Biochemist: The target is a helix-turn-helix transcriptional regulator from the Terrabacteria group, possibly a single domain of it.

Target sequence: MHYGQVIKAKRQAQSLSSQKLADILGINRSALCLYETGKRNVSKNHAKIMENYINGRYDIAIRDMLLSNLRKKYEHLTGRKGLEFWE

Starting nanobody, numbered sequentially: QVQLVESGGGLVQAGDSLRLSCAASGRTASILTLGWFRQALGKEREFVAVIFWSSGRTYYTDSVKGRFTISRDNAKNTVYLQMNSLKPEDTAVYYCARVIYASAYRPPTDDDADYWGQGTQVTVSS

This is the structural model for those sequences.
Amino acid sequence: MHYGQVIKAKRQAQSLSSQKLADILGINRSALCLYETGKRNVSKNHAKIMENYINGRYDIAIRDMLLSNLRKKYEHLTGRKGLEFWE
Amino acid sequence: QVQLVESGGGLVQAGDSLRLSCAASGRTASILTLGWFRQALGKEREFVAVIFWSSGRTYYTDSVKGRFTISRDNAKNTVYLQMNSLKPEDTAVYYCARVIYASAYRPPTDDDADYWGQGTQVTVSS
């Protein structure tokens, strides 16, 4: 199984777009896409960043972002406001 | 990539307050977690405080709890460190950093941050 396939599988399991992961890692989206498909070897400069990602170093921060965004979307869709009790 | 610039350091007396700022620019979409570290003369750089960008959740080292407050202004891409009741022991160079790993179980180390500001000196005289 190719290294890039592992990265893509993890990204998809976290529900991240390729652009969002590229932003988080500080690399170009085109480079990430080429790494994920195996069409380009991961450069030495990017190898450590990719290892950190695979090894879960970003996972707590990513989870915090994703949960916070979901909460904001729920609040927007439901129109929740300050507690005002009828009666 | 991301540029981090600290400001607000200076010389103050024990008991005074100072507010540090850290302005982020460049690829700010990569910001997930920002924090402050400090390095006193002759010591290793140590964690001070961290804030999660999206949730606003914070963690502090024990020695600053109740005295320091980290906060953020998402519109300005800026993080602040409000330092109250300053002690001579708080004298250090304060660094802003993008923290890639932070948890409630242990403080981040230098290896848990990947972008650093230049630092701003805070000196607290007795």

Structural biologist: However plausible they look, all the structures and binding effects here are computed, not measured.

Biochemist: The first round changes the nanobody's Tyr101 to Gln. This CDR3 tyrosine rests against target Ile60. Which way does the replacement push binding?

Structural biologist: Nowhere much, by prediction, so the starting design remains the incumbent. Glutamine gives up Ile60 and hydrogen-bonds to target Arg57, perhaps an even trade.

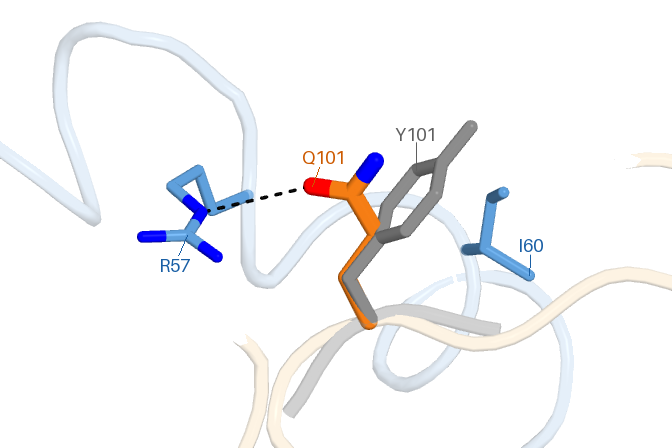
Tyr101 to Gln beside target Arg57 and Ile60, with the old side chain gray, the new one orange and target residues blue. In every panel, a dashed line is a polar contact in that particular model; the text counts only contacts that most of the models share.

Biochemist: Next come Ser30 to Gly in CDR1 and Asp110 to Glu in CDR3. The serine lies against target Ile24, and the aspartate has no stable contact. How would you characterise the outcome?

Structural biologist: Improved predicted binding, and both are kept. Gly30 only grazes target Asp23 and Ile24, and Glu110 makes no lasting contact, but the nanobody's Ala29 gains a backbone hydrogen bond to target Lys20. Glycine's flexibility may let the loop settle, though neither replacement can be credited alone.

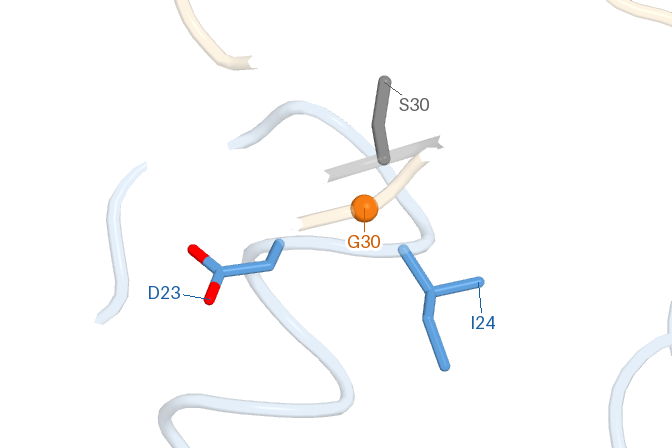
Ser30 to Gly, with target Asp23 and Ile24.

Biochemist: Leu34 to Met alters a CDR1 residue with no steady hold on the target. Would I regret ordering it?

Structural biologist: No, binding is predicted to improve, and it joins the incumbent. Methionine has no steady hold either, so the contacts don't explain the gain.

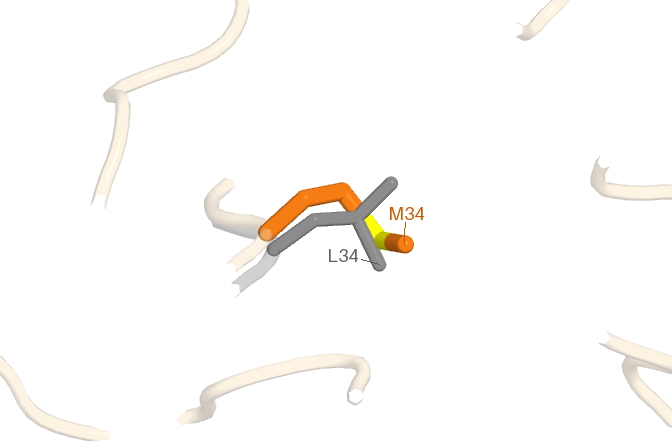
Leu34 to Met, with no target residue near enough to draw.

Biochemist: Now Gly30 to Lys with Phe52 to Met. The glycine skims target Asp23 and Ile24, while the CDR2 phenylalanine presses on target Ile60, Ala61 and Asp64. What happens to the bound state?

Structural biologist: It is predicted to be strongly destabilised, so the incumbent stands. No reliable binding arrangement emerges. Lysine may crowd CDR1, or flexible methionine may be a poor substitute for a flat ring; I can't separate the two.

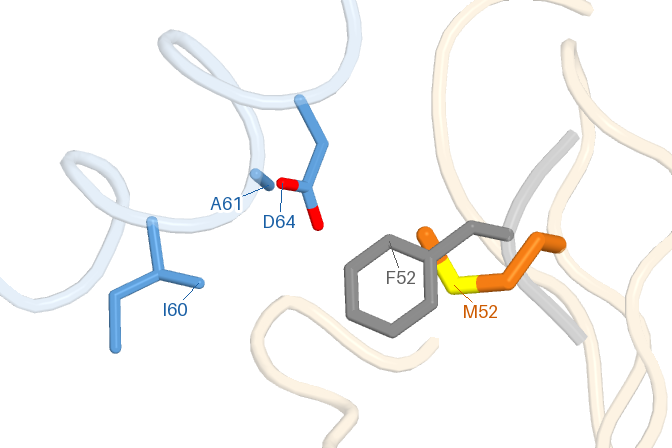
Phe52 to Met, with target Ile60, Ala61 and Asp64.

Biochemist: Judge Leu32 to Ser with Asp111 to Trp. The CDR1 leucine nestles among target Ile24, Ala61, Ile62 and Met65, and the CDR3 aspartate has a backbone hydrogen bond to target Arg57. Does binding drop?

Structural biologist: Yes, steeply in the prediction, and the pair is discarded. The complex is too uncertain to read contacts from. A small polar serine would probably leave that hydrophobic patch poorly covered, although the bulky tryptophan could also be responsible.

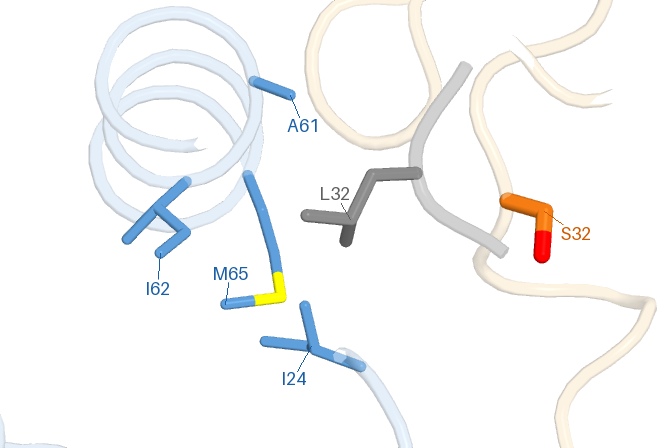
Leu32 to Ser, overlaid on the earlier design's pose, with target Ile24, Ala61, Ile62 and Met65.

Biochemist: Then Leu32 to Tyr, at the same patch, with Ser54 to Leu. That CDR2 serine touches target Met65 and makes backbone hydrogen bonds to target Ser68 and Lys72. In which direction does binding go?

Structural biologist: Far downward, as computed, and neither is kept. The nanobody again finds no convincing placement. Both side chains grow, so either might be too large for its spot.

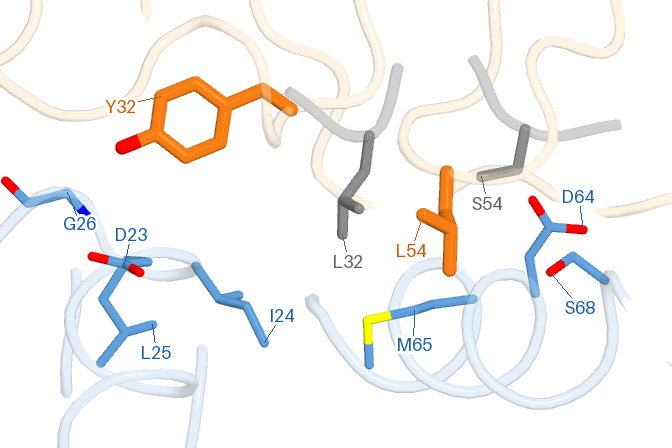
Leu32 to Tyr and Ser54 to Leu, with target Asp23, Ile24, Leu25, Gly26, Asp64, Met65 and Ser68.

Biochemist: Characterise Pro108 to Val, at a CDR3 position without a persistent target contact.

Structural biologist: Predicted binding is essentially unchanged, and proline stays. Valine doesn't engage the target either, and the loop seems able to do without proline's rigidity.

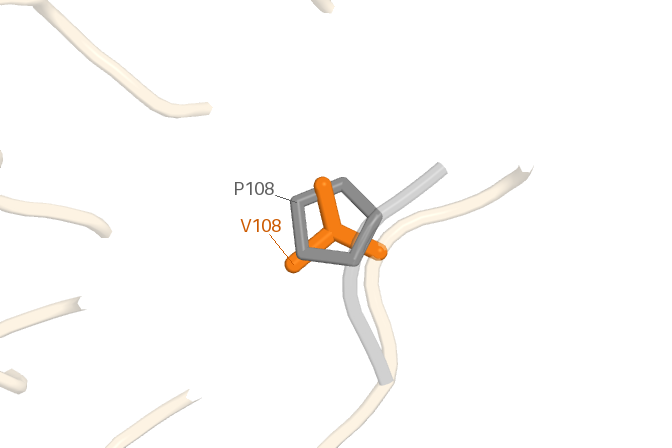
Pro108 to Val, with no target residue within drawing range.

Biochemist: Thr33 in CDR1 just brushes target Ala61. Is Thr33 to Ile an order I'd regret?

Structural biologist: No, modelled binding improves, making this the new incumbent. Isoleucine sits properly against Ala61, while the nanobody's Phe52 loses that contact and its Ser54 leaves target Met65. Isoleucine keeps threonine's branched shape but is longer and has no hydroxyl, which probably suits alanine's nonpolar methyl group.

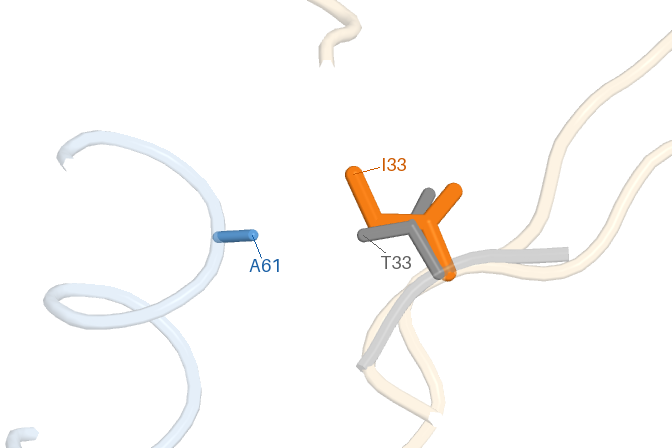
Thr33 to Ile, with target Ala61.

Biochemist: The nanobody has its own Arg57, in CDR2, salt-bridged to target Asp64. Its Ile100, in CDR3, leans on target Arg57 and Tyr58. How do Arg57 to Ser and Ile100 to Leu affect the bound state?

Structural biologist: They are predicted to destabilise it, so both are dropped. Serine hardly reaches Asp64, and leucine keeps Tyr58 but loses target Arg57. The missing charge pair is a plausible cause, but the altered packing may contribute.

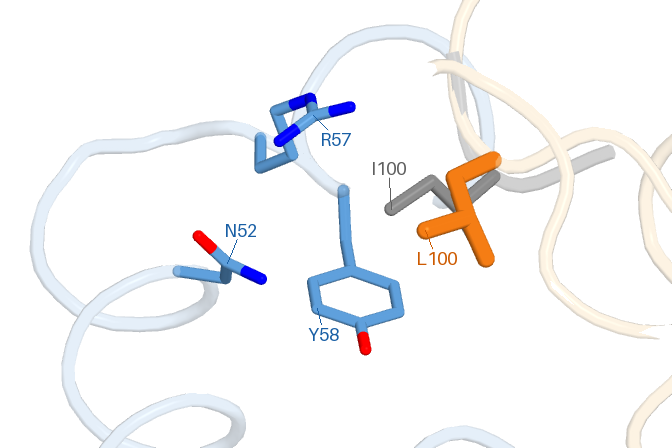
Ile100 to Leu, with target Asn52, Arg57 and Tyr58.

Biochemist: Judge Ser103 to Thr, where the CDR3 serine glances off target Ile60. Does binding fall?

Structural biologist: No, it is expected to hold steady, and the incumbent remains. Threonine's contact with Ile60 is just as faint, so the extra methyl apparently adds little. The nanobody's Tyr101 picks up target Arg57 without clear benefit.

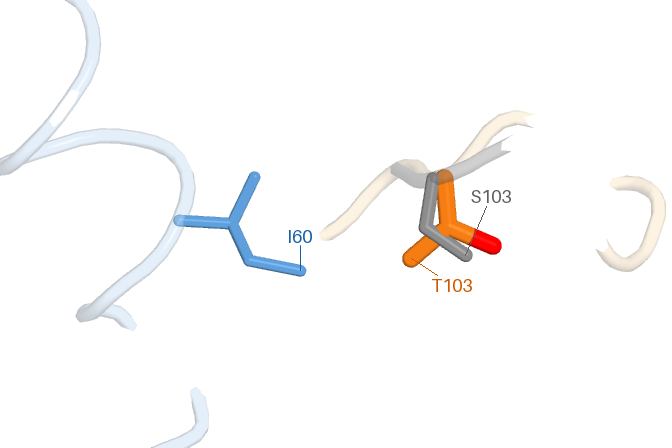
Ser103 to Thr, with target Ile60.

Biochemist: Now Ser103 to Thr comes with Thr109 to Arg. The serine is at the edge of target Ile60, and Thr109, also in CDR3, has no regular partner. Which way does binding move?

Structural biologist: It stays about level in the prediction, so neither is adopted. Thr103 still only skims Ile60, and the new arginine finds nothing lasting to pair with.

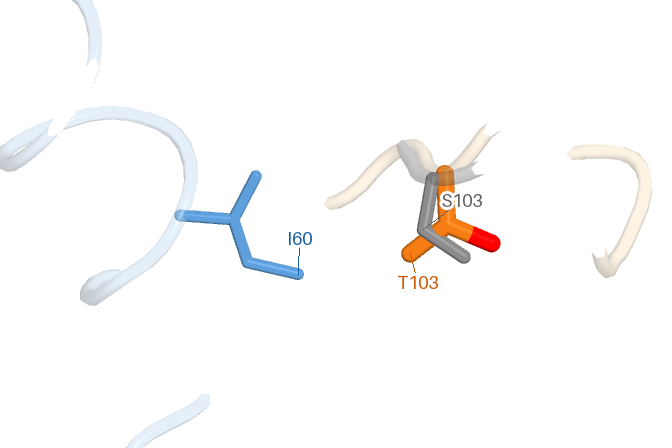
Ser103 to Thr, alongside target Ile60.

Biochemist: And the outcome of Ser103 to Thr with Pro108 to Val, changing that light Ile60 contact and the unengaged proline together?

Structural biologist: Computed binding is about the same, as is the incumbent. Thr103 remains marginal, Val108 stays unengaged, and the nanobody's Tyr101 again meets target Arg57. These two neutral replacements show no benefit in combination.

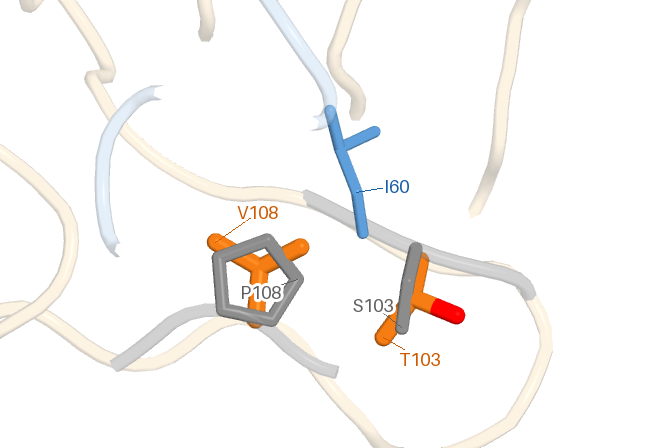
Ser103 to Thr and Pro108 to Val, with target Ile60.

Biochemist: Would I regret Leu32 to Tyr by itself? The leucine still contacts target Ile24, Ala61, Ile62 and Met65.

Structural biologist: Probably; predicted binding is far worse, and leucine stays. Tyrosine keeps Ile24 and Met65 but loses Ala61 and Ile62. The nanobody's Ala29 also loses its bond to target Lys20, and the nanobody's Arg57 comes near the similarly positive target Arg63. I infer that the large, hydroxyl-tipped ring fits the patch badly and shifts the surrounding interface. It may likewise explain the earlier result with Ser54 to Leu.

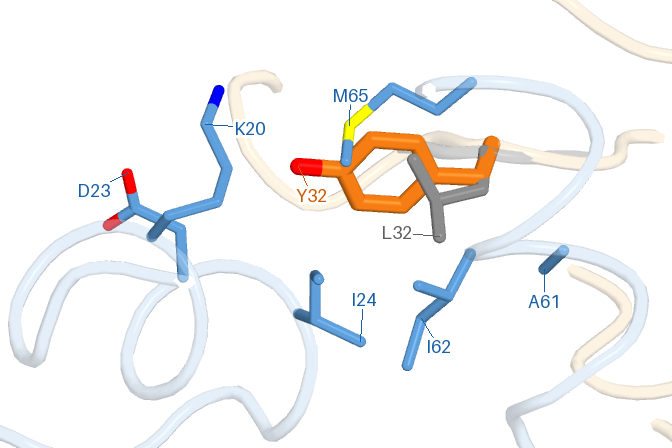
Leu32 to Tyr, with target Lys20, Asp23, Ile24, Ala61, Ile62 and Met65.

Biochemist: Take Leu32 to Ile, on that patch, with Asp112 to Gln. This CDR3 aspartate forms a salt bridge with target Arg57. What is the impact on the bound state?

Structural biologist: Heavy predicted destabilisation, so the incumbent stands. Isoleucine holds Ile24 and Ala61 but misses Ile62 and Met65, and neutral glutamine scarcely meets target Arg57. The nanobody's Ser55 loses its backbone hydrogen bond to target Asp64. Its Arg106 is no longer close to target Arg57, but any relief from repulsion seems insufficient. Isoleucine's different branching, the lost salt bridge or both could be responsible.

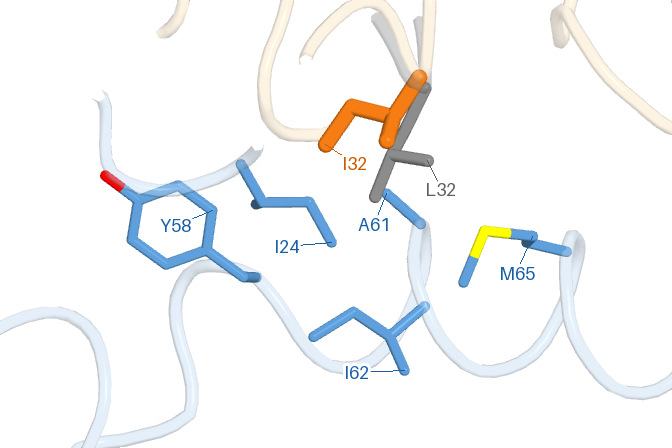
Leu32 to Ile, with target Ile24, Tyr58, Ala61, Ile62 and Met65.

Biochemist: Judge Ser55 to Asn with Ser103 to Trp. Ser55, in CDR2, hydrogen-bonds to target Asp64 through both side chain and backbone, while Ser103 lightly touches target Ile60. Does binding drop?

Structural biologist: Yes, the predicted drop is large, and both serines stay. There is no dependable complex to inspect. Asparagine may spoil the close fit to Asp64, or tryptophan may not fit where threonine does.

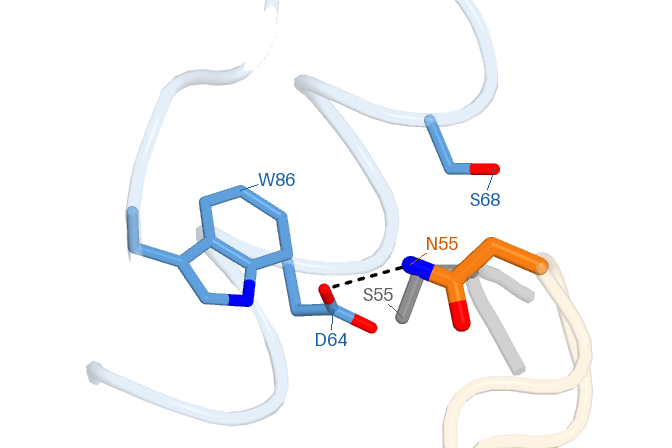
Ser55 to Asn, with target Asp64, Ser68 and Trp86.

Biochemist: Pro108 to Val returns alone, now with Ile33 in place. The proline still lacks a steady contact. Where does binding go?

Structural biologist: Nowhere appreciable, by prediction, and the incumbent is retained. Valine again has no stable partner on the target.

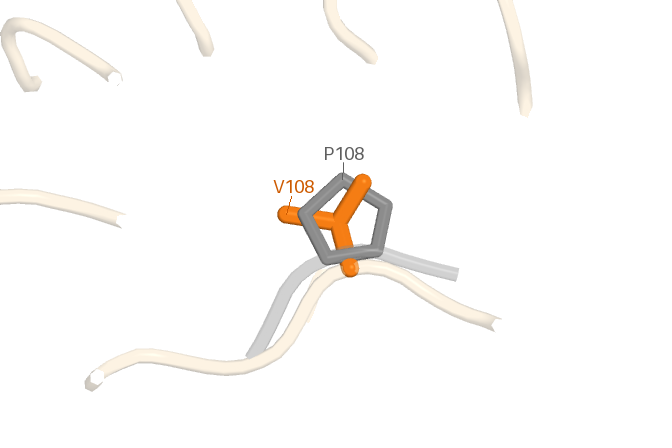
Pro108 to Val, with no target residue close enough to show.

Biochemist: Characterise Asp111 to Ser, at the residue with the backbone hydrogen bond to target Arg57.

Structural biologist: Modelled binding is roughly unchanged, so aspartate stays. Serine keeps the bond, and the nanobody's Ser54 regains target Met65. A backbone interaction probably doesn't need the aspartate's charge, though that doesn't mean something as large as tryptophan fits.

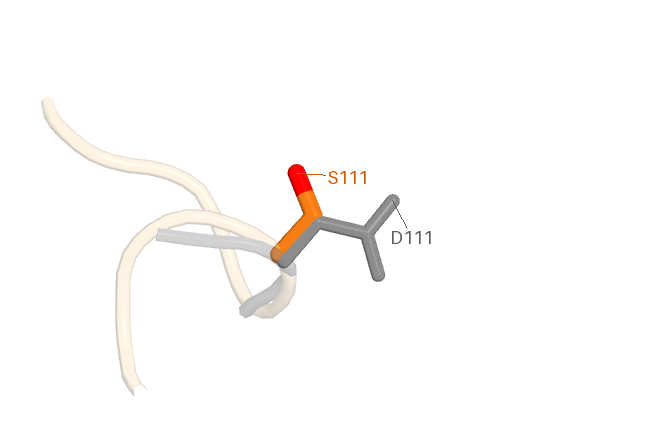
Asp111 to Ser, with no target residue near enough to be drawn.

Biochemist: Would I regret Thr109 to Arg alone, where the threonine has no lasting target contact?

Structural biologist: Not really; predicted binding is about the same, and it isn't carried forward. Arginine forms no lasting contact either, so its charge probably has little to act on.

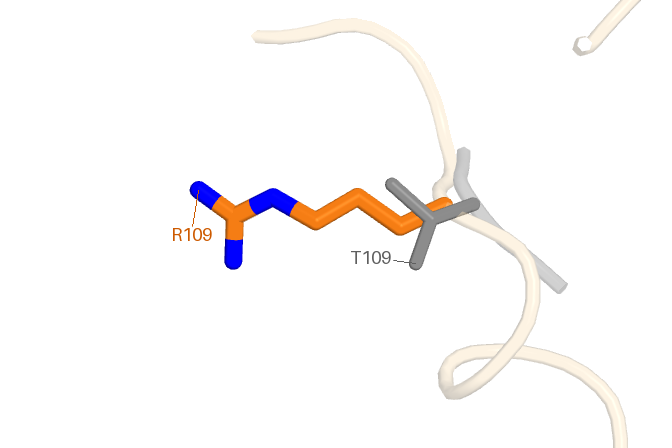
Thr109 to Arg, with no target residue in drawing range.

Biochemist: Which design comes out best overall?

Structural biologist: The one carrying Ser30 to Gly, Thr33 to Ile, Leu34 to Met and Asp110 to Glu. It is predicted to bind far better than the start, with a confidently modelled interface.

Final sequence: QVQLVESGGGLVQAGDSLRLSCAASGRTAGILIMGWFRQALGKEREFVAVIFWSSGRTYYTDSVKGRFTISRDNAKNTVYLQMNSLKPEDTAVYYCARVIYASAYRPPTEDDADYWGQGTQVTVSS

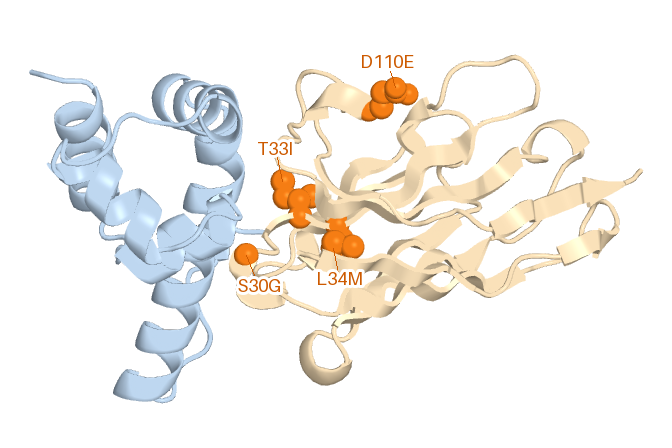
The whole final complex, with the target pale blue, the nanobody pale orange and side chains that differ from the start as orange spheres.

Biochemist: So what does this target want from a binder?

Structural biologist: The predictions favor a closely fitted hydrophobic centre, with nanobody Leu32 against the helical target residues Ile24, Ala61, Ile62 and Met65, and Ile33 against Ala61. Beside them, nanobody Phe52 covers target Ile60 and Asp64, and Ile100 covers target Arg57 and Tyr58.

Around that centre they favor complementary polar groups. Target Asp64 takes a positive arginine and a small serine, at nanobody positions 57 and 55, while target Arg57 takes the negative Asp112. Those three change only in paired replacements, so their individual worth is uncertain. Nanobody Arg27 pairs with target Asp23, and Arg98 bonds to the backbone of target Ile24, though neither is varied.

Gly30 with Glu110 is favored as a pair, and Met34 for reasons the contacts don't reveal. Nanobody positions 101, 103, 108, 109 and 111 tolerate certain replacements without gain. The predictions argue most directly against tyrosine at 32, and more tentatively against any other departure from that leucine, breaking the salt bridges, or putting bulky side chains in place of small ones at the interface.